A binder for Stage V sporulation protein G from Hyphomicrobiales faces a mixed chemical problem. The site combines arginines and lysines, whose charges are costly to bury without partners, with an exposed tyrosine and glycine-containing loops that offer backbone hydrogen bonds.

The target sequence, possibly one domain of the protein: MKILSLRPVPPGGNTVARFDLETDDGMRIRDLKLVEGQGGWRVYGPKHHGQSIVTFPPVVVDRIALEALRHVRTAT

The starting binder, a nanobody: QVQLVESGGGSVQAGGSLRLSCAASGYIDSDDNFAWFRQAPGKGDERVAVIYSDDGSTNYADSVKGRFTISQDNAKNTVYLQMNSLKPEDTALYYCASYDEYDGIPDYLNWGQGTQVTVSS

This is the structural model for those sequences.
Amino acid sequence: MKILSLRPVPPGGNTVARFDLETDDGMRIRDLKLVEGQGGWRVYGPKHHGQSIVTFPPVVVDRIALEALRHVRTAT
Amino acid sequence: QVQLVESGGGSVQAGGSLRLSCAASGYIDSDDNFAWFRQAPGKGDERVAVIYSDDGSTNYADSVKGRFTISQDNAKNTVYLQMNSLKPEDTALYYCASYDEYDGIPDYLNWGQGTQVTVSS
Repeated sequence: MKILSLRPVPPGGNTVARFDLETDDGMRIRDLKLVEGQGGWRVYGPKHHGQSIVTFPPVVVDRIALEALRHVRTAT
Repeated sequence: QVQLVESGGGSVQAGGSLRLSCAASGYIDSDDNFAWFRQAPGKGDERVAVIYSDDGSTNYADSVKGRFTISQDNAKNTVYLQMNSLKPEDTALYYCASYDEYDGIPDYLNWGQGTQVTVSS
């Protein structure tokens, strides 16, 4: 999978970046966010009525979070 | 880090109204969710109101539906709880939280310390 279009957010919140994702199968999911939670890094997909409309298996979420975090760190 | 600070609590007669504020210090995402909770003496926590910031929709516990209204200001830095037709049973510590949701499970990110509401008959 590949992180696309990583976009910074204003500092001082739990979200550190917004980004798009291309899966290994070539699906593109837009406007995910990388969040620093109390228990670690998390990734949330797009929402409708406050609910996630795209979800991933836990191992995939962890991989996305690590890859997004690498992009954030290399951009600074 | 985001800090949530509640204000507007106090003592009021039954049938009265109060407006609580939950001010955020820090950046709030356009799609973060917010909730008001209350904890009455000797009881567990109750989530009384939710606002979904992505579309502005709301949800309420049956115990407060029609009496309480949750809202956000245009800058989304402050969440309010308008409490009308207050009853002694509404006496509780009221606190706010921000959360995100994954697969139907709320994931609470930030918690406030709370503001006391006391309703006397």

All structures and binding effects here are computed, with no experimental measurement behind them. Numbering is sequential along each chain, rather than by an antibody scheme. Each mutant is made from, and compared with, the best design so far, called the working design.

## Mutant 1: position 101

In predicted binding, aspartate in place of Glu101 is neither a gain nor a loss. This CDR3 residue still rests against target Gln51, and the shorter acid adds hydrogen bonds to target Ser52. The extra bonds bring no evident benefit here, and the starting binder remains the working design.

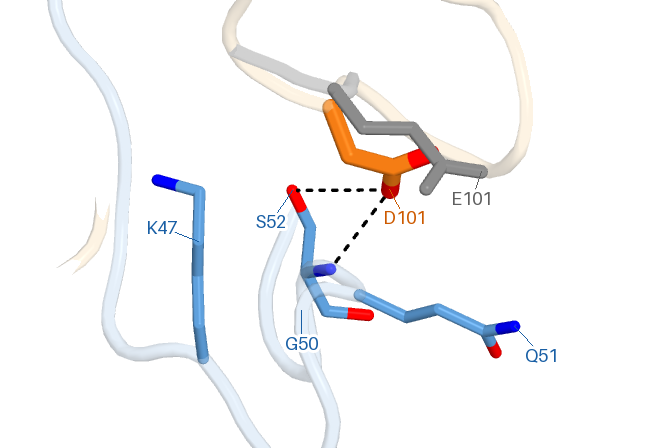
Aspartate in place of Glu101 near target Gln51 and Ser52, with the old side chain gray, the new one orange and target residues blue. Throughout, dashed lines are the polar contacts of just the one model drawn; some don't hold up in repeat predictions, and the text doesn't count them.

## Mutant 2: positions 52 and 106

With phenylalanine in place of Tyr52 and isoleucine in place of Pro106, the binder is a weaker predicted hit. Either ring at CDR2 position 52 lies against target His49 and Gly50, and neither residue at 106 holds a steady contact. The contacts leave the loss unexplained, though removing proline may loosen CDR3.

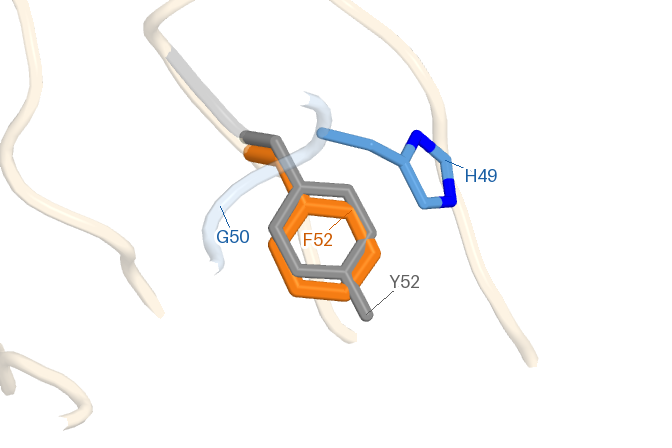
Phenylalanine in place of Tyr52, beside target His49 and Gly50.

## Mutant 3: positions 29 and 52

With leucine in place of both Asp29 and Tyr52, the complex is predicted to hold as before. In CDR1, Leu29 gives up the salt bridges to target Arg18 and Lys33 and the hydrogen bond to Thr15, while Leu52 only grazes the target. New hydrogen bonds from binder Asp31 and Asp32 may compensate. Neither mutation is kept.

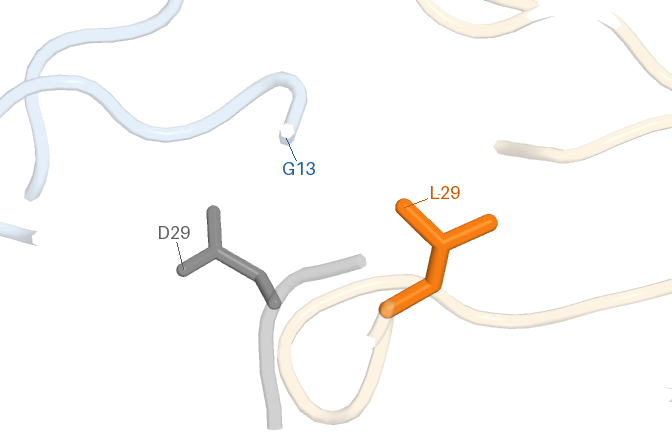
Leucine in place of Asp29 near target Gly13, with the old binder laid onto the new pose.

## Mutant 4: position 52

With alanine in place of Tyr52, predicted binding is on par with the working design, which stays unchanged. The methyl group scarcely reaches target His49 and Gly50, so the ring's packing there appears dispensable.

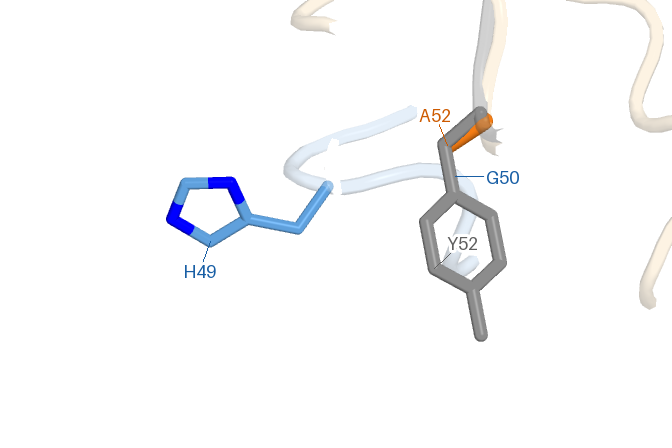
Alanine in place of Tyr52, with target His49 and Gly50.

## Mutant 5: positions 55 and 109

With tyrosine in place of both Asp55 and Leu109, interaction with the target is predicted to be disfavored. Tyr109 in CDR3 extends its packing beyond target Asn14 and Val35 to Gly37 and Tyr44. In CDR2, however, Tyr55 loses the hydrogen bond to target His49, and binder Tyr52 comes away from that loop. Gains on one side may be paid for on the other.

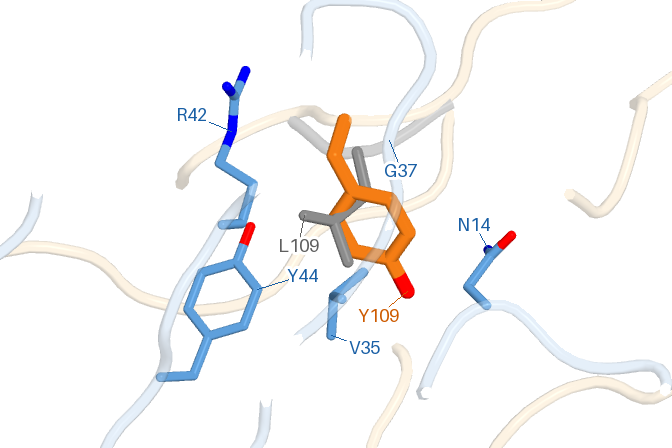
Tyrosine in place of Leu109 near target Asn14, Val35, Gly37 and Tyr44, with the old binder laid onto the new pose.

## Mutant 6: positions 27, 33, 100 and 103

In predicted binding, glutamine in place of Tyr27, aspartate in place of Asn33, leucine in place of Asp100 and glutamine in place of Asp103 together improve on the working design.

In CDR3, Leu100 trades salt bridges with target Lys33 and Lys47 for packing against them, still touching Tyr44. In CDR1, Asp33 exchanges a hydrogen bond to target Gly50 for a salt bridge with Lys47. This plausibly suits lysine, which has a hydrocarbon stem and a charged tip. Gln27 leaves target Val9 and Pro10 to rest on Gly12, and Gln103 adds a hydrogen bond to the backbone of target Phe56. No single mutation can be credited, and all four enter the working design.

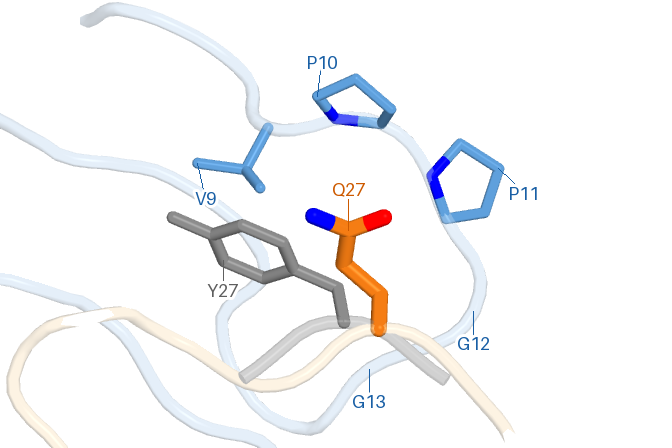
Glutamine in place of Tyr27, beside target residues Val9 to Gly13.

## Mutant 7: positions 26, 29, 52 and 103

With serine in place of both Gly26 and Asp29, arginine in place of Tyr52 and threonine in place of Gln103, the binder is a far weaker predicted hit. No reliable pose emerges, so new contacts cannot be read. Removing an acid and adding a base may be a poor match for this cationic site.

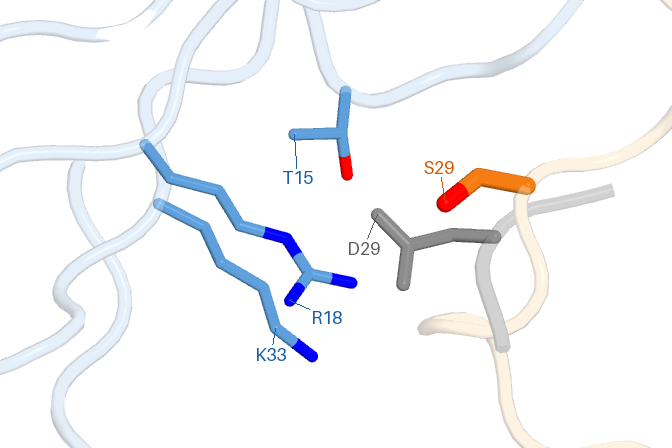
Serine in place of Asp29, with target Thr15, Arg18 and Lys33.

## Mutant 8: position 55

Tyrosine in place of Asp55 leaves the modelled complex about as stable as before, and is not kept. Packing against target His48 and His49 replaces the hydrogen bond to His49, apparently an even trade. This points to Tyr109 as the liability in mutant 5, although the background differs.

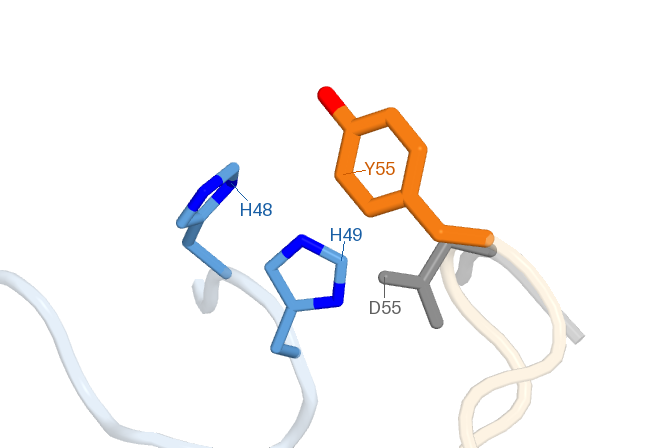
Tyrosine in place of Asp55, beside target His48 and His49.

## Mutant 9: position 101

With aspartate in place of Glu101, predicted binding is better than that of the working design. Both acids pack against target Gln51 and hydrogen-bond to Ser52, so local contacts do not explain the gain. Elsewhere, binder Ser53 gains a hydrogen bond to target Lys47, and binder Asp107 settles against Tyr44. The mutation was neutral in mutant 1, so its value seems to depend on its surroundings. Asp101 is carried forward.

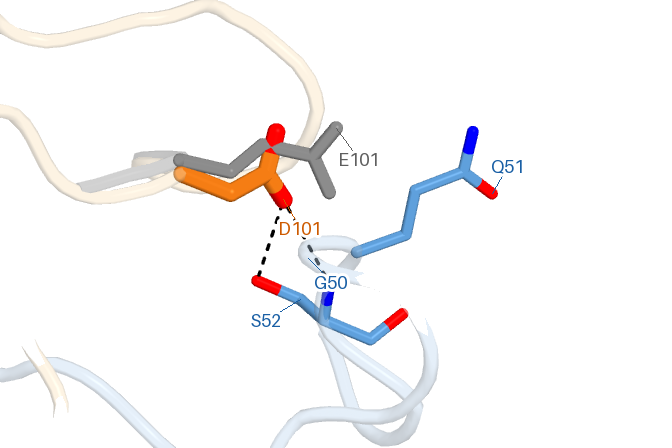
Aspartate in place of Glu101, with target Gly50, Gln51 and Ser52.

## Mutant 10: positions 100 and 102

With phenylalanine in place of both Leu100 and Tyr102, the interaction is computed to be disfavored. Both keep their partners, and the rings at 100 and 102 also reach target Asn14 and Val61, respectively. Yet the Ser53 and Asp107 contacts just gained disappear, suggesting that the wider packing disturbs the fit nearby.

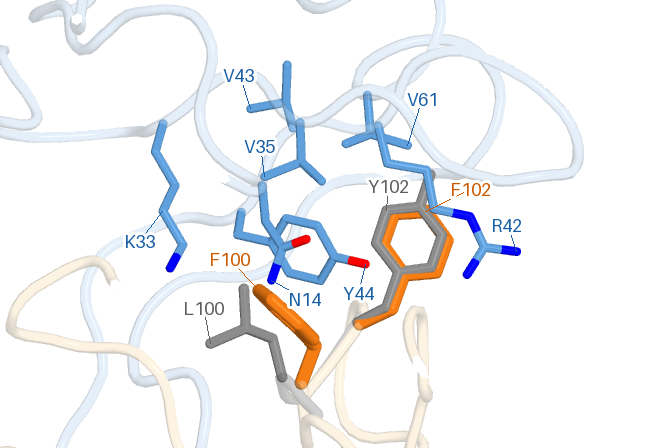
Phenylalanine in place of Leu100 and Tyr102, near target Lys33, Arg42 and Tyr44.

## Mutant 11: position 110

Glutamine in place of Asn110 neither helps nor harms predicted binding, and is not kept. Either amide at this CDR3 position hydrogen-bonds to target Asn14, so the extra methylene seems to matter little.

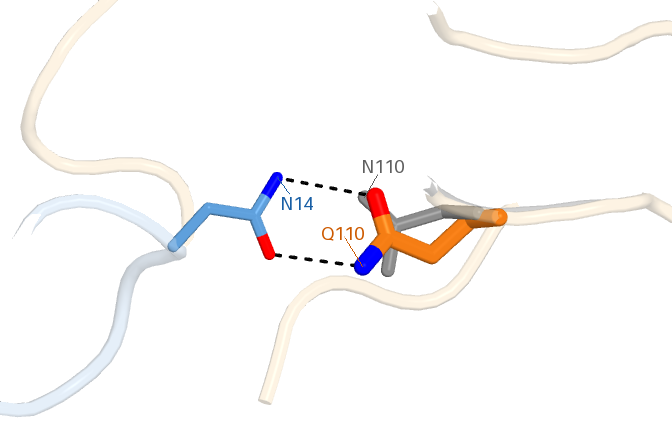
Glutamine in place of Asn110, beside target Asn14.

## Mutant 12: positions 31 and 33

The binder with glutamine in place of both Asp31 and Asp33 is a far weaker predicted hit. Gln31 loses the salt bridges to target Arg18 and Lys33, and Gln33 loses that to Lys47, resting on Gly50 instead. Neutral amides cannot balance these charges, which probably accounts for the loss, though the two mutations cannot be separated.

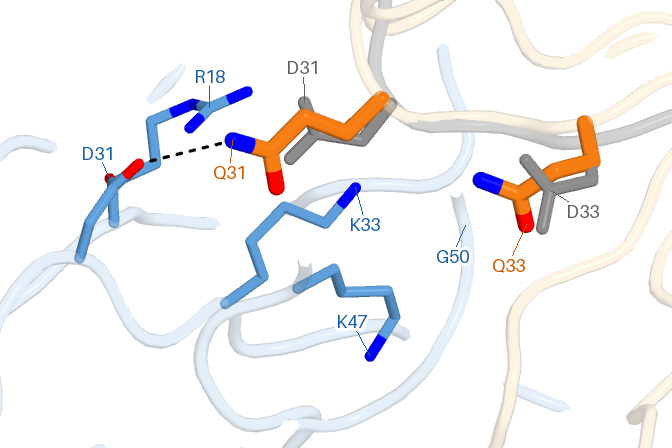
Glutamine in place of binder Asp31 and Asp33, near target Arg18, Lys33, Lys47 and Gly50.

## Mutant 13: positions 31 and 52

Owing to glutamate in place of Asp31 and leucine in place of Tyr52, the modelled complex strengthens. Glu31 keeps the salt bridges to target Arg18 and Lys33, despite approaching the like charge of the target's own Asp31. Leu52 takes over the packing on target His49 and Gly50, and binder Leu109 gains contact with Val35. The longer acid may let the binder seat more comfortably, but neither mutation is tested alone here. Both join the working design.

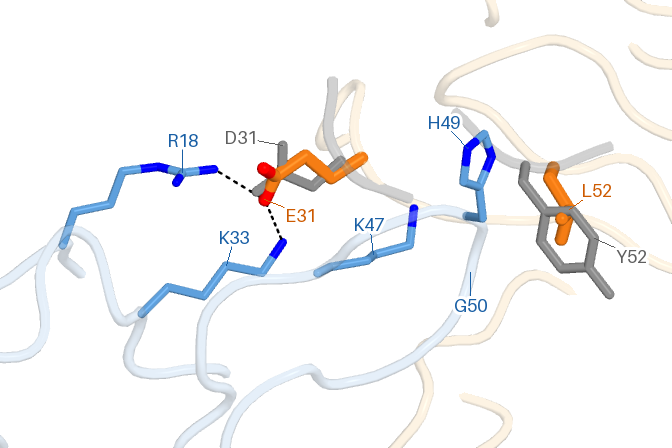
Glutamate in place of Asp31 and leucine in place of Tyr52, with target Arg18, Lys33, Lys47, His49 and Gly50.

## Mutant 14: positions 27 and 31

With tyrosine in place of Gln27 and aspartate in place of Glu31, predicted binding is worse than that of the working design. Tyr27 packs on target Pro10 and Gly13 but lacks the backbone hydrogen bond to Gly12. Asp31 keeps the salt bridges and escapes the nearby like charge, evidently without offsetting the loss. Either reversal could be responsible.

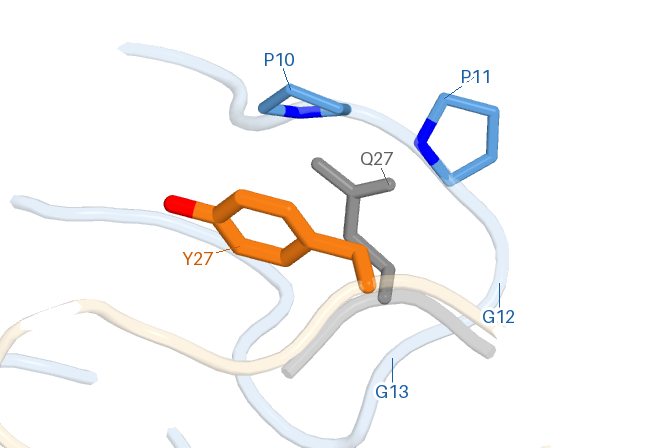
Tyrosine in place of Gln27, beside target residues Pro10 to Gly13.

## Mutant 15: positions 101 and 102

With glutamate in place of Asp101 and alanine in place of Tyr102, the interaction is predicted to be strongly disfavored. Glu101 gains a hydrogen bond to target Gln51 but holds Ser52 only through the backbone. Ala102 still touches target Tyr44 but loses Arg42. Both probably contribute, since aspartate was preferred in mutant 9 and a methyl group covers far less surface than a ring.

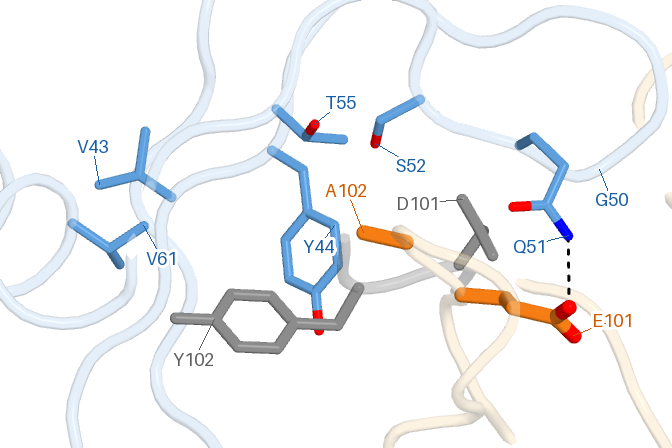
Glutamate in place of Asp101 and alanine in place of Tyr102, near target Tyr44, Gln51 and Ser52.

## Mutant 16: position 100

In predicted binding, phenylalanine in place of Leu100 is a large step backward. Leucine packs against target Tyr44 and Lys47, whereas the ring lies against Tyr44 and Lys33, and binder Leu52 loses contact with His49. Together with mutant 10, this suggests that a broad, rigid ring fits here less well than a branched aliphatic chain.

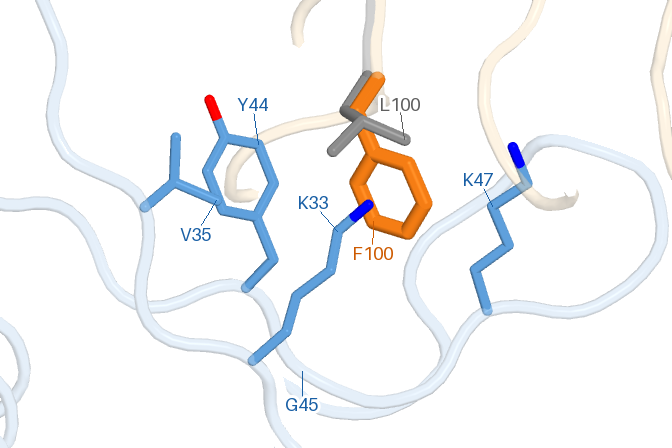
Phenylalanine in place of Leu100, among target Lys33, Val35, Tyr44 and Lys47.

## Mutant 17: position 101

The binder with valine in place of Asp101 is a weaker predicted hit. Valine packs against target Lys47, abandoning Gln51 and the hydrogen bonds to Ser52. Binder Gly104 picks up a backbone bond to Ser52, but this apparently cannot replace a polar side chain at 101.

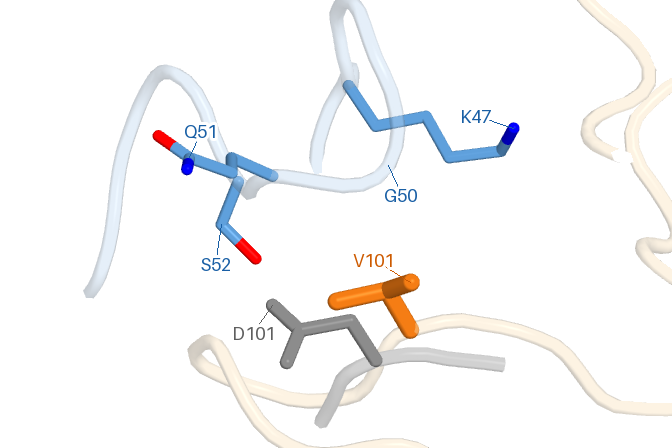
Valine in place of Asp101, near target Lys47, Gln51 and Ser52.

## Mutant 18: positions 52, 54, 102 and 110

With arginine in place of both Leu52 and Asn110, glutamate in place of Asp54 and glycine in place of Tyr102, the modelled complex weakens greatly. No trustworthy pose remains. The original residues touched target His49, Gly50, Arg42, Tyr44 and Asn14, so much changes at once. Added positive charge and the missing ring are plausible causes.

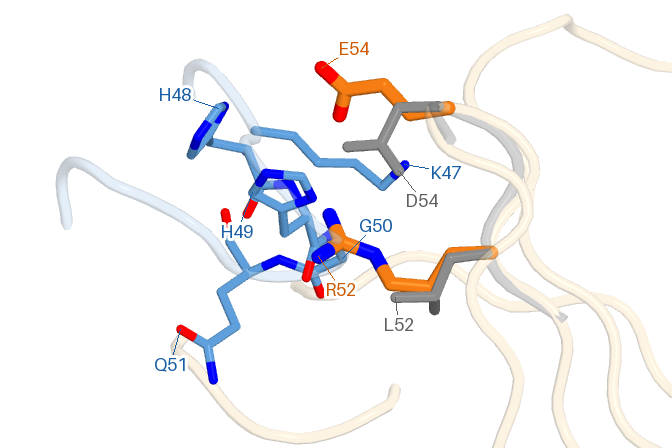
Glutamate in place of Asp54 and arginine in place of Leu52 near target Lys47 to Gln51, with the mutant laid onto the earlier design's pose.

## What the site asks of a binder

The best design overall is mutant 13, which carries Gln27, Glu31, Asp33, Leu52, Leu100, Asp101 and Gln103. It is predicted to bind far better than the starting nanobody, with a confidently modelled interface.

Its sequence: QVQLVESGGGSVQAGGSLRLSCAASGQIDSEDDFAWFRQAPGKGDERVAVILSDDGSTNYADSVKGRFTISQDNAKNTVYLQMNSLKPEDTALYYCASYLDYQGIPDYLNWGQGTQVTVSS

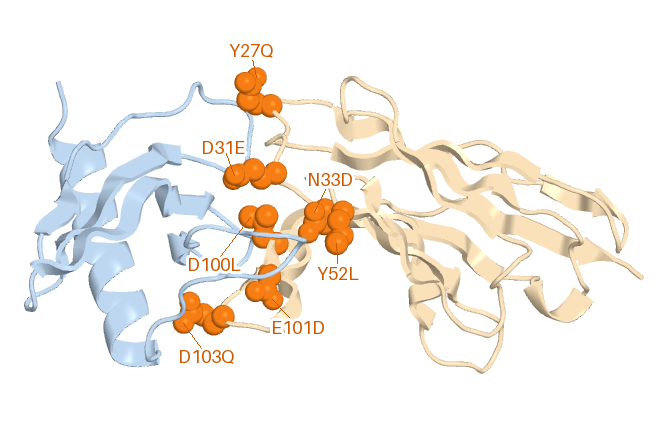
The final complex, with the target pale blue, the binder pale orange and the side chains that differ from the start as orange spheres.

The predictions favor acids in CDR1, with glutamate at 31 facing target Arg18 and Lys33 and aspartate at 33 facing Lys47. Asp29 adds salt bridges, though its loss was tolerated in one mutant. In CDR3 they favor leucine at 100 against target Tyr44 and Lys47, aspartate at 101 bonding to Ser52, and tyrosine at 102 against Arg42 and Tyr44. Gln27 and Gln103 meet the target backbone, but were introduced only as part of a group. Binder Asp107 pairs with target Arg42 and was never varied.

Positions 52, 55 and 110 allow some latitude. The predictions argue against neutralizing 31 and 33 together, phenylalanine at 100 and valine at 101. Shrinking 102, placing tyrosine at 109 and adding arginines also look unfavorable, although each was seen only alongside other mutations.